# Substitutions in a minibinder against a peptidase M1 C-terminal domain-containing protein

The target was a peptidase M1 leukotriene A4 hydrolase/aminopeptidase C-terminal domain-containing protein from Boreoeutheria, possibly represented here by a single domain. Its largely helical site combined nonpolar side chains with numerous glutamates and a few basic residues.

Target sequence: RAGGATALSAGSGARLSPSPIAGEPLQRELQALAECGLAQQVSAEVAKWVRVNRRPRKRKRKDREEVFEKLLPDQLVLLLEHLLEQKTVTPRTLQSLERIYRLSEQDAEVRHRWCELIVKHKYTKAYRDVERFLQEDQAMGIYLYGELMLSEDPRQQHLALRCFELSREQMDKSSAEVVAEMLF

Starting binder: NRDERALRIVRVLFRHFDGDEDELERLIEDNRRKSDGGDILEIARKILRELRIRAYLRHRAAR

Predicted structure:
């Protein structure tokens, strides 16, 4: 195809960018290196949290505390996805995670994974964050309702039922129907 | 029972995601192999996580 017959489909002009000078090859290379560095930073941060989570509380007196980095929201999502793969995360680790990254105050995607950790590890201290997320993000909240109802813990099943009762009148119809079908 | 509840939840979410039943059956079988012939509750948890991740990736692609 010689003529760029689909040039209209690229209408934003990304390929026709007006800055050909320093842009294309060098900027792509720098962006790739930055993305690799950002992913490496997440991997390093995961390792720190795995070490913290494994340590007995007696060893906190050693003075060699981990230094945690300030992470971008997308990095926090990846960090929490990796931590969700851990079989056991202690309440002390969960408390530190929330404090260090201010997880309850992050954007919806980060708070979603924080809530998944709360539910998976039955961290009852932070169930208010679960309640708040279910009220605020109805579309993605259906997956958190699913996690609560898959739980064999009656307290989590009751939490799901209570949250639904409190918010069903304000839920969009599609989300409310899905949640109701899971609960009843 | 527990297994019936777990399968119901996964089926409800899978319909919401516009998946077909053949795809769901393939997902259940794939996870059963990975889980050594598999506890249904654990299979359901893995499928739920996969659906959540797919929803997240769709959201990112749309931004």
């Amino acid at each position: 195809r010689a003529g760029g017959a689909t040039a209209l489909s690229a209408g934003s002009g990304a390929r026709l960018s007006p800055s050909p000078i320093a842009g294309e090859p060098l900027q792509r290379e720098l962006q790739a290196l930055a993305e690799c560095g950002l992913a490496q930073q997440v991997s390093a941060e995961v390792a720190k949290w795995v070490r913290v989570n494994r340590r007995p509380r007696k060893r906190k007196r050693k003075d060699r505390e981990e230094v945690f980095e300030k992470l971008l929201p997308d990095q926090l999502v990846l960090l929490l996805e990796h931590l969700l793969e851990q079989k056991t995360v202690t309440p002390r680790t969960l408390q530190s995670l929330e404090r260090i990254y201010r997880l309850s105050e992050q954007d919806a995607e980060v708070r979603h994974r924080w809530c998944e950790l709360i539910v998976k590890h039955k961290y009852t201290k932070a169930y208010r964050d679960v309640e708040r997320f279910l009220q605020e993000d109805q579309a993605m909240g259906i997956y958190l309702y699913g996690e609560l109802m898959l739980s064999e813990d009656p307290r989590q099943q009751h939490l799901a039922l209570r949250c639904f009762e409190l918010s069903r009148e304000q839920m969009d119809k599609s989300s409310a129907e899905v949640v109701a079908e899971m609960l009843f | 029972n527990r297994d019936e509840r777990a399968l119901r939840i996964v089926r409800v979410l899978f319909r919401h995601f516009d998946g077909d039943e053949d795809e769901l059956e393939r997902l259940i079988e794939d996870n059963r192999r990975k889980s050594d012939g598999g506890d249904i509750l654990e299979i359901a948890r893995k499928i739920l996580r996969e659906l959540r991740i797919r929803a997240y990736l769709r959201h990112r692609a749309a931004r």

The 63-residue binder met the site through helices 1 and 3. Below, residues numbered up to 63 belong to the binder, and all higher numbers to the target. Each candidate was made from, and compared with, the best design so far, termed the incumbent. All structures and outcomes were predicted by computation, and none was checked in the laboratory.

## Asparagine in place of Arg45, serine of Arg49 and Ala55, and aspartate of Tyr56

In helix 3, Arg45 grazed the target around Leu150, and Arg49 formed salt bridges with Glu81 and Glu85. Ala55 lay against Met140 and Tyr143, and Tyr56 against Glu109 and Arg113. The candidate was a poorer predicted binder. Ser49 lost both bridges and Ser55 lost Met140, while Asp56 paired with Arg113 but approached the like-charged Glu81. The losses probably outweighed the new pairing.

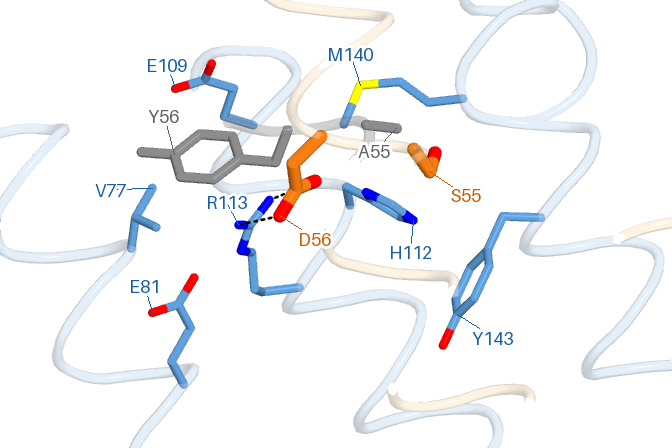
Aspartate in place of Tyr56 and serine of Ala55, near Glu81, Arg113 and Met140, with old side chains gray, new ones orange and target residues blue. Each close-up shows one of several predicted models, with close polar atoms joined by dashes; the text goes by what most predictions agree on, which may be fewer bonds.

## Methionine in place of Val12, isoleucine of Leu13, tryptophan of Leu41 and arginine of Leu48

In helix 1, Val12 contacted Val178, Glu181 and Met182, and Leu13 contacted Ile142, Tyr143 and Met182. In helix 3, Leu41 met Leu150 and Glu152, and Leu48 rested on Tyr143, Gly146, Glu147 and Leu150. Predicted binding was greatly reduced. The pose shifted, each position lost a partner, and Arg48 exchanged its packing for a salt bridge with Glu147. That bridge was presumably a poor replacement for close nonpolar contact.

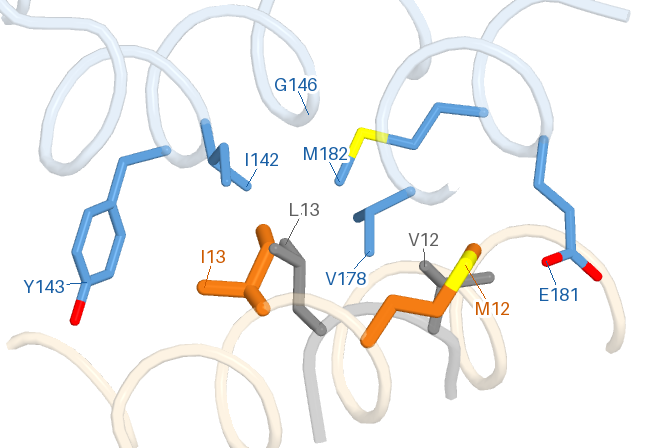
Isoleucine in place of Leu13 and methionine of Val12, near Ile142, Val178 and Met182.

## Histidine in place of Arg2 and phenylalanine of Ile9

Arg2 formed a salt bridge with Glu152, and Ile9 nestled among Met149, Leu150 and Met182. The pair was predicted to be strongly deleterious. The bridge disappeared, Phe9 lost Met149, and in the shifted pose Arg5 no longer hydrogen-bonded to the target backbone. The rigid ring may have been too bulky for this space.

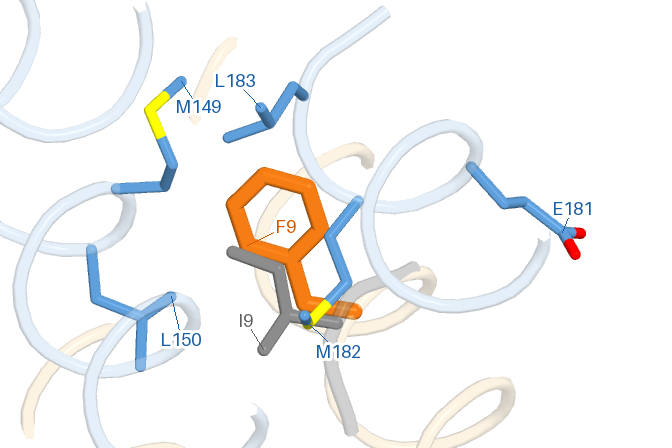
Phenylalanine in place of Ile9, near Met149, Leu150 and Met182, with the old binder laid onto the new pose.

## Valine in place of Ala6, isoleucine of Val12, glycine of Arg15 and leucine of Phe17

Ala6 and Phe17 only brushed Leu150 and Tyr143, respectively. Val12 lay against Val178, Glu181 and Met182, and Arg15 paired with Glu181. Predicted binding was essentially unchanged. Val6 and Leu17 made firmer contact, whereas Ile12 lost Val178 and Gly15 had no steady partner. Small gains and losses may have cancelled.

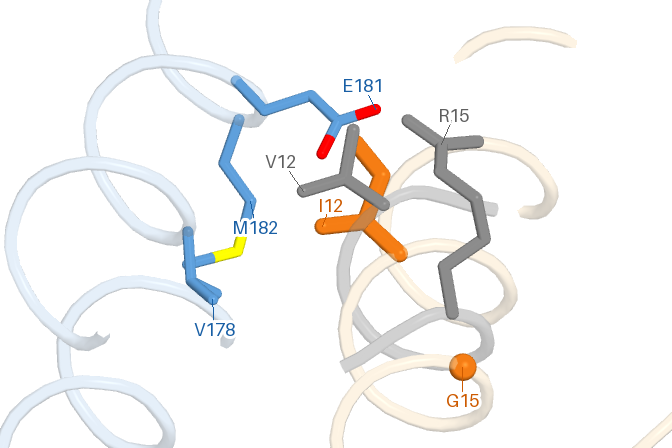
Isoleucine in place of Val12 and glycine of Arg15, near Val178, Glu181 and Met182.

## Isoleucine in place of Val12 and alanine of Arg15

Val12 and Arg15 both contacted Glu181, the former also reaching Val178 and Met182. Together, the substitutions were predicted to be neutral. Ile12 held Glu181 and Met182, while Ala15 made no steady contact. Removed twice without evident cost, the Arg15 salt bridge appeared dispensable, as solvent-exposed ion pairs often are.

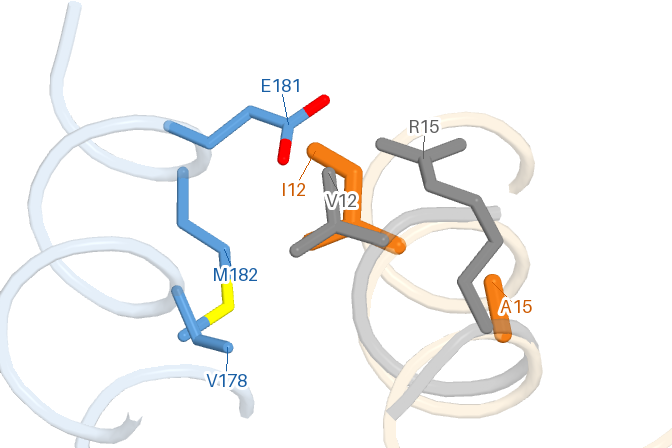
Isoleucine in place of Val12 and alanine of Arg15, beside Glu181 and Met182.

## Valine in place of Ile9 and Ala44

Both original residues touched Leu150 from their separate helices, and Ile9 also met Met149 and Met182. The candidate was a comparable predicted binder. Val9 traded Met149 for Gly146, and Val44 retained Leu150, suggesting that compact aliphatic groups suited both positions.

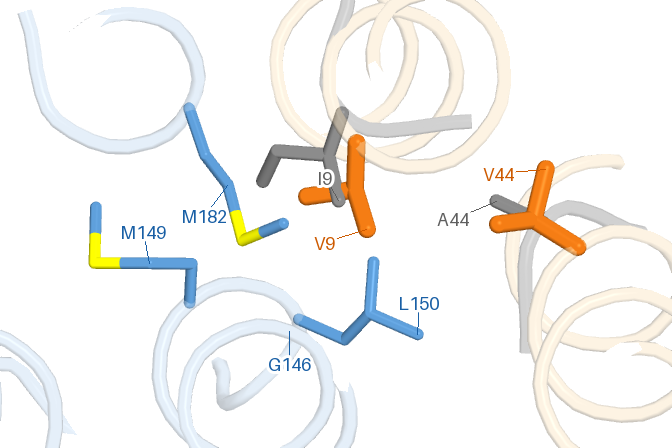
Valine in place of Ile9 and Ala44, near Gly146, Met149, Leu150 and Met182.

## Serine in place of Ala44, tyrosine of Leu51, phenylalanine of Tyr56 and alanine of Arg60

Ala44 rested on Leu150, Leu51 on Tyr143, and Tyr56 on Glu109 and Arg113, while Arg60 paired with Asp74. Predicted binding was sharply reduced. The pose moved: Ser44 kept Leu150, but Phe56 turned to Val77, and neither Tyr51 nor Ala60 held a steady contact. Disrupted packing along helix 3 was a plausible cause, though no single substitution could be blamed.

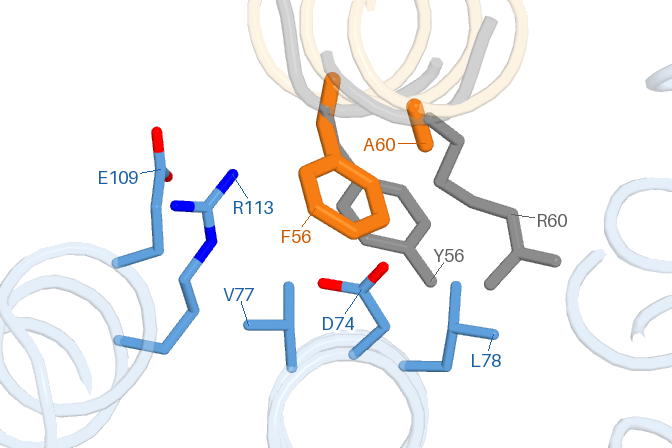
Phenylalanine in place of Tyr56 and alanine of Arg60, near Asp74, Val77 and Arg113, with the old binder laid onto the new pose.

## Isoleucine in place of Val12 and valine of Leu48

Val12 sat against Val178, Glu181 and Met182, while Leu48 spanned Tyr143, Gly146, Glu147 and Leu150. This candidate was a better predicted binder and became the incumbent, carrying both substitutions forward. Ile12 kept Glu181 and Met182, Val48 kept only Tyr143 and Glu147, and Arg49 gained a salt bridge with Glu147. Because Ile12 had appeared in two neutral candidates, Val48 was the likelier contributor, perhaps by letting helix 3 settle more comfortably.

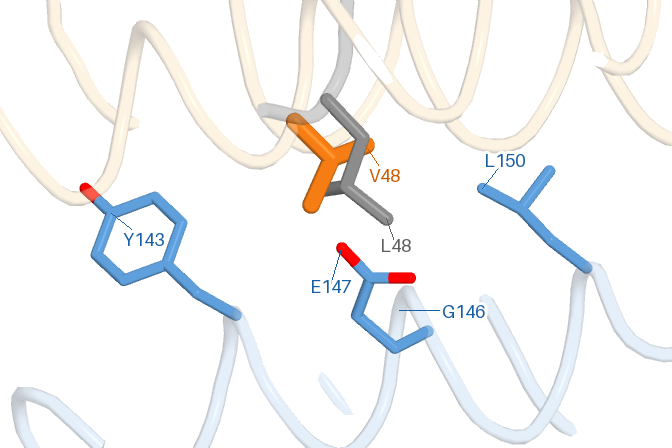
Valine in place of Leu48, near Tyr143, Gly146, Glu147 and Leu150.

## Leucine in place of Ile12 and serine of Ala55

Ile12 contacted Glu181 and Met182, and Ala55 contacted Met140 and Tyr143. These substitutions were predicted to be deleterious. Leu12 kept the same partners, but Ser55 again lost Met140, and two contacts gained or kept by the incumbent lapsed: Arg49 with Glu147, and Val48 with Tyr143. A hydroxyl may have suited the nonpolar surroundings of position 55 poorly.

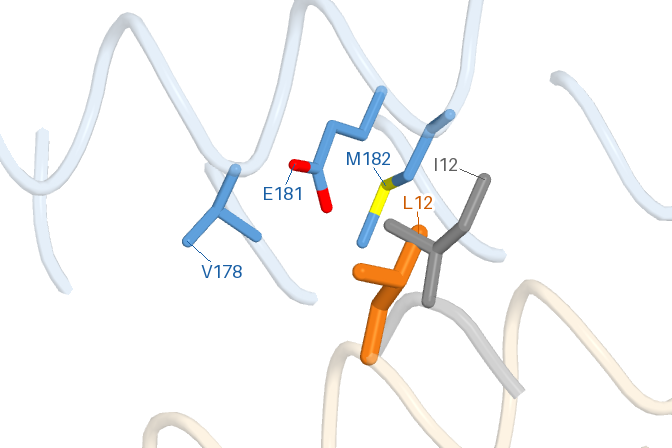
Leucine in place of Ile12, near Val178, Glu181 and Met182.

## Alanine in place of Arg2, lysine of Arg8, valine of Leu41 and glutamate of Leu57

Arg2 paired with Glu152, and Arg8 now hydrogen-bonded to the Glu181 backbone. Leu41 met Leu150 and Glu152, while Leu57 had no steady partner. The set was predicted to be neutral. Lys8 preserved the hydrogen bond, Val41 only skimmed Leu150, Glu57 remained unengaged, and Ala2 touched Glu152 without a salt bridge. That bridge's expendability pointed to Phe9 as the likelier problem in the earlier His2 candidate.

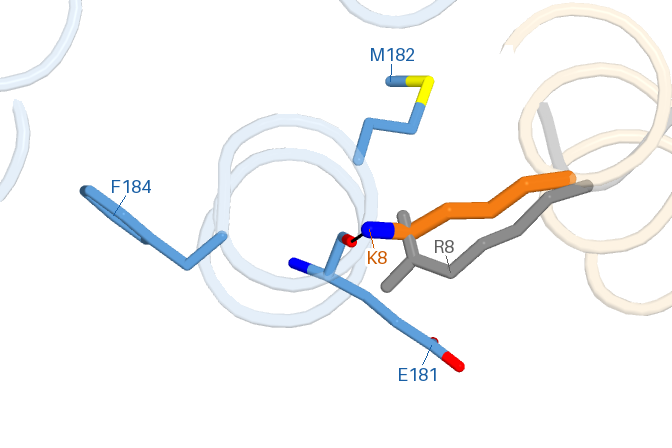
Lysine in place of Arg8, near Glu181, Met182 and Phe184.

## Glutamine in place of Ala44 and aspartate of Ala55

The two alanines faced the target closely, Ala44 at Leu150 and Ala55 at Met140 and Tyr143. The result was a much poorer predicted binder. Gln44 retained Leu150, but Asp55 lost Met140, and Arg49 lost Glu147. Polar or charged groups against these nonpolar surfaces probably gave up water with little in return.

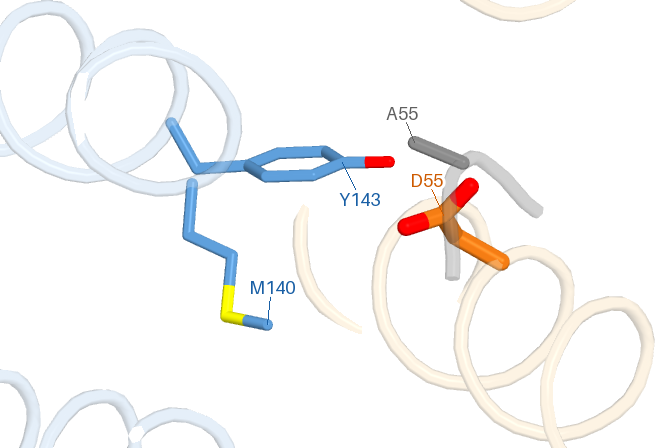
Aspartate in place of Ala55, near Met140 and Tyr143.

## Arginine in place of Ala44 and leucine of Ile53

Ala44 abutted Leu150, whereas Ile53 had only glancing contact with Glu81 and Arg113. Predicted binding was markedly reduced. Leu53 remained marginal, and Arg44 formed a salt bridge with Glu147, but the pose shifted and Val48 lost that glutamate. A long, charged side chain seemed ill-suited to the space alanine had filled.

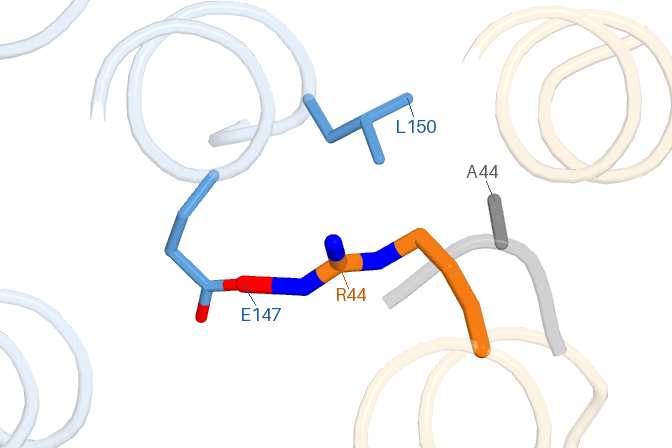
Arginine in place of Ala44, near Glu147 and Leu150.

## Isoleucine in place of Arg5 and lysine of Arg49

Arg5 hydrogen-bonded to the Met149 backbone, and Arg49 paired with Glu147 while lying near the like-charged Lys120. Predicted binding was about the same. Ile5 made no steady contact, and Lys49 paired with Glu81 and Glu85 instead. The Arg5 bond was apparently inessential, or its loss was offset.

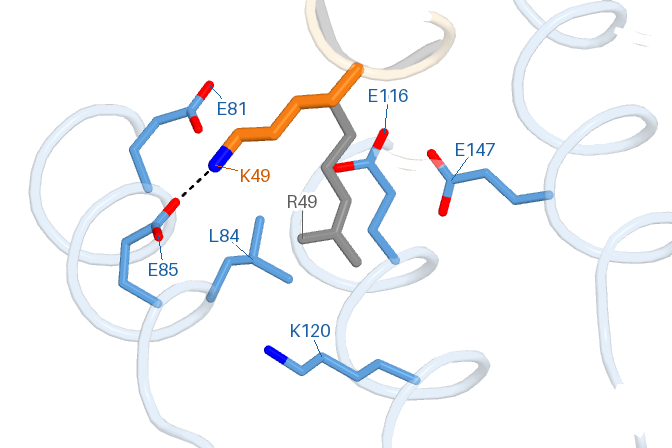
Lysine in place of Arg49, near Glu81, Glu85, Lys120 and Glu147.

## Valine in place of Phe14, glutamine of Phe17, tyrosine of Arg49 and aspartate of Ile53

Phe14 had no steady partner, Phe17 grazed Tyr143, and Ile53 grazed Glu81 and Arg113. Arg49 lay between attraction to Glu147 and repulsion from Lys120. Predicted binding was improved, and the new incumbent carried all four substitutions forward. Val14 stayed unengaged, but Gln17 hydrogen-bonded to Tyr143, Tyr49 lay against Leu84, Glu116 and Glu147, and Asp53 paired with Arg113 despite nearby Glu81. An uncharged ring may have suited the mixed charges around position 49, although the individual contributions could not be separated.

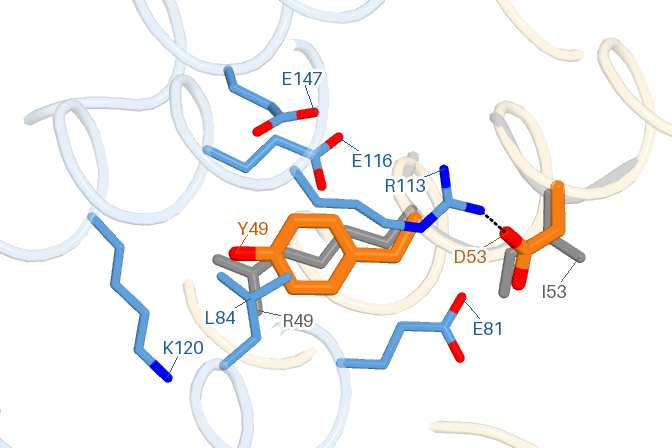
Tyrosine in place of Arg49 and aspartate of Ile53, near Leu84, Arg113, Glu116 and Glu147.

## Lysine in place of Arg8 and glutamate of Asp22

Arg8 donated a hydrogen bond to the Glu181 backbone, while Asp22, in helix 2, had no steady target contact. These conservative substitutions were predicted to be neutral. Lys8 made the same bond and Glu22 stayed unengaged, leaving the interface chemistry much as before.

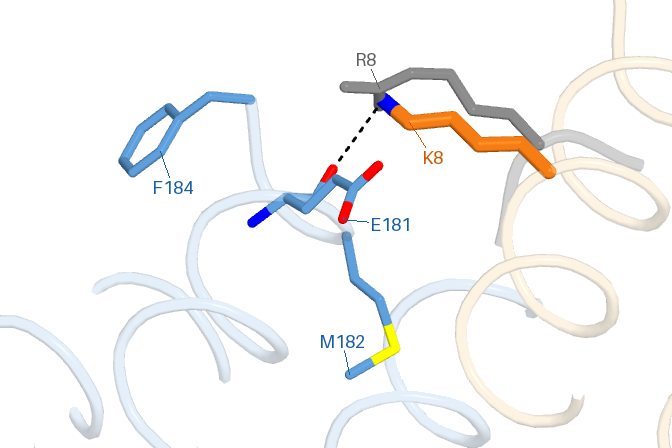
Lysine in place of Arg8, beside Glu181 and Met182.

## Valine in place of Ile9 and Leu41

Ile9 now contacted Gly146, Met149, Leu150 and Met182, and Leu41 only Glu152. The candidate was neither a better nor a poorer predicted binder. Val9 lost both methionines, and Val41 merely brushed Leu150. The remaining contacts of Val9 with Gly146 and Leu150 apparently sufficed.

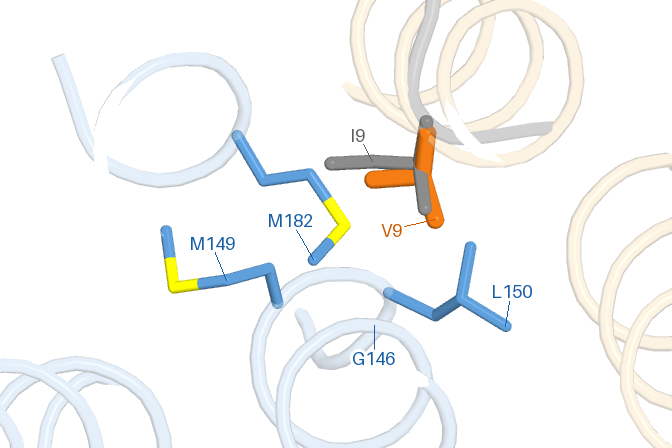
Valine in place of Ile9, near Gly146, Met149, Leu150 and Met182.

## Lysine in place of Arg8 and valine of Ile9

Arg8 bonded to the Glu181 backbone, and its neighbour Ile9 lay among Gly146, Met149, Leu150 and Met182. Predicted binding was again unchanged. Lys8 kept the bond and Val9 kept Gly146 and Leu150, consistent with both positions tolerating a smaller residue of similar chemistry.

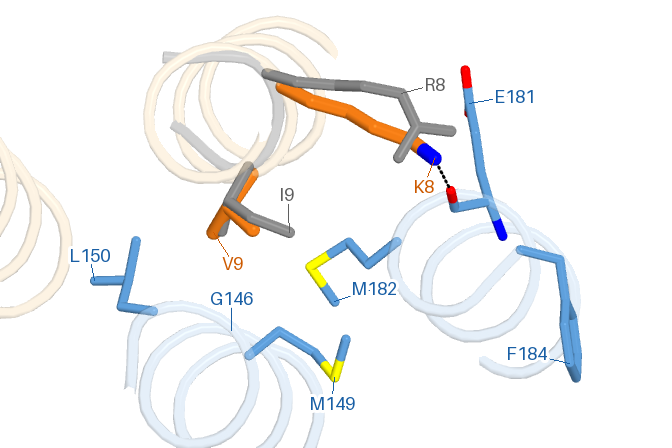
Valine in place of Ile9 and lysine of Arg8, near Gly146, Leu150 and Glu181.

## The resulting design and the preferences of the site

The best design combined Ile12, Val14, Gln17, Val48, Tyr49 and Asp53. It was a better predicted binder than the starting design, and its interface was modelled with confidence.

Final sequence: NRDERALRIVRILVRHQDGDEDELERLIEDNRRKSDGGDILEIARKIVYELRDRAYLRHRAAR

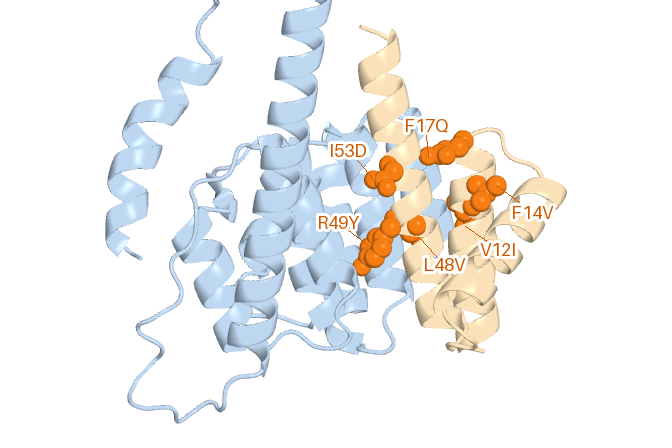
The whole final complex, with the target pale blue, the binder pale orange and side chains that differ from the start as orange spheres.

The predictions favored aliphatic side chains of modest size against the target's nonpolar surface. In helix 1, this meant isoleucine or valine at positions 9 and 12, facing Leu150 and Met182. In helix 3, it meant alanine or valine at 44 against Leu150, valine at 48 against Tyr143 and Glu147, and alanine at 55 against Met140 and Tyr143. Leu13, Leu51 and Tyr56 were replaced only in poorer candidates and seemed worth retaining. The ion pairs of Arg52 with Glu81 and Glu116 were present in both the starting and final designs, but that residue was never varied.

Around this core, the predictions favored Gln17, Tyr49 and Asp53 as a group, matched to Tyr143, the Leu84 region and Arg113, whereas positions 2, 5, 8, 15 and 41 tolerated change. They disfavored candidates with an aromatic ring at 9, arginine at 48, or polar or charged residues at 44 and 55, although each of these was tested only alongside other substitutions. New salt bridges to Glu147 did not rescue candidates that disturbed the core packing.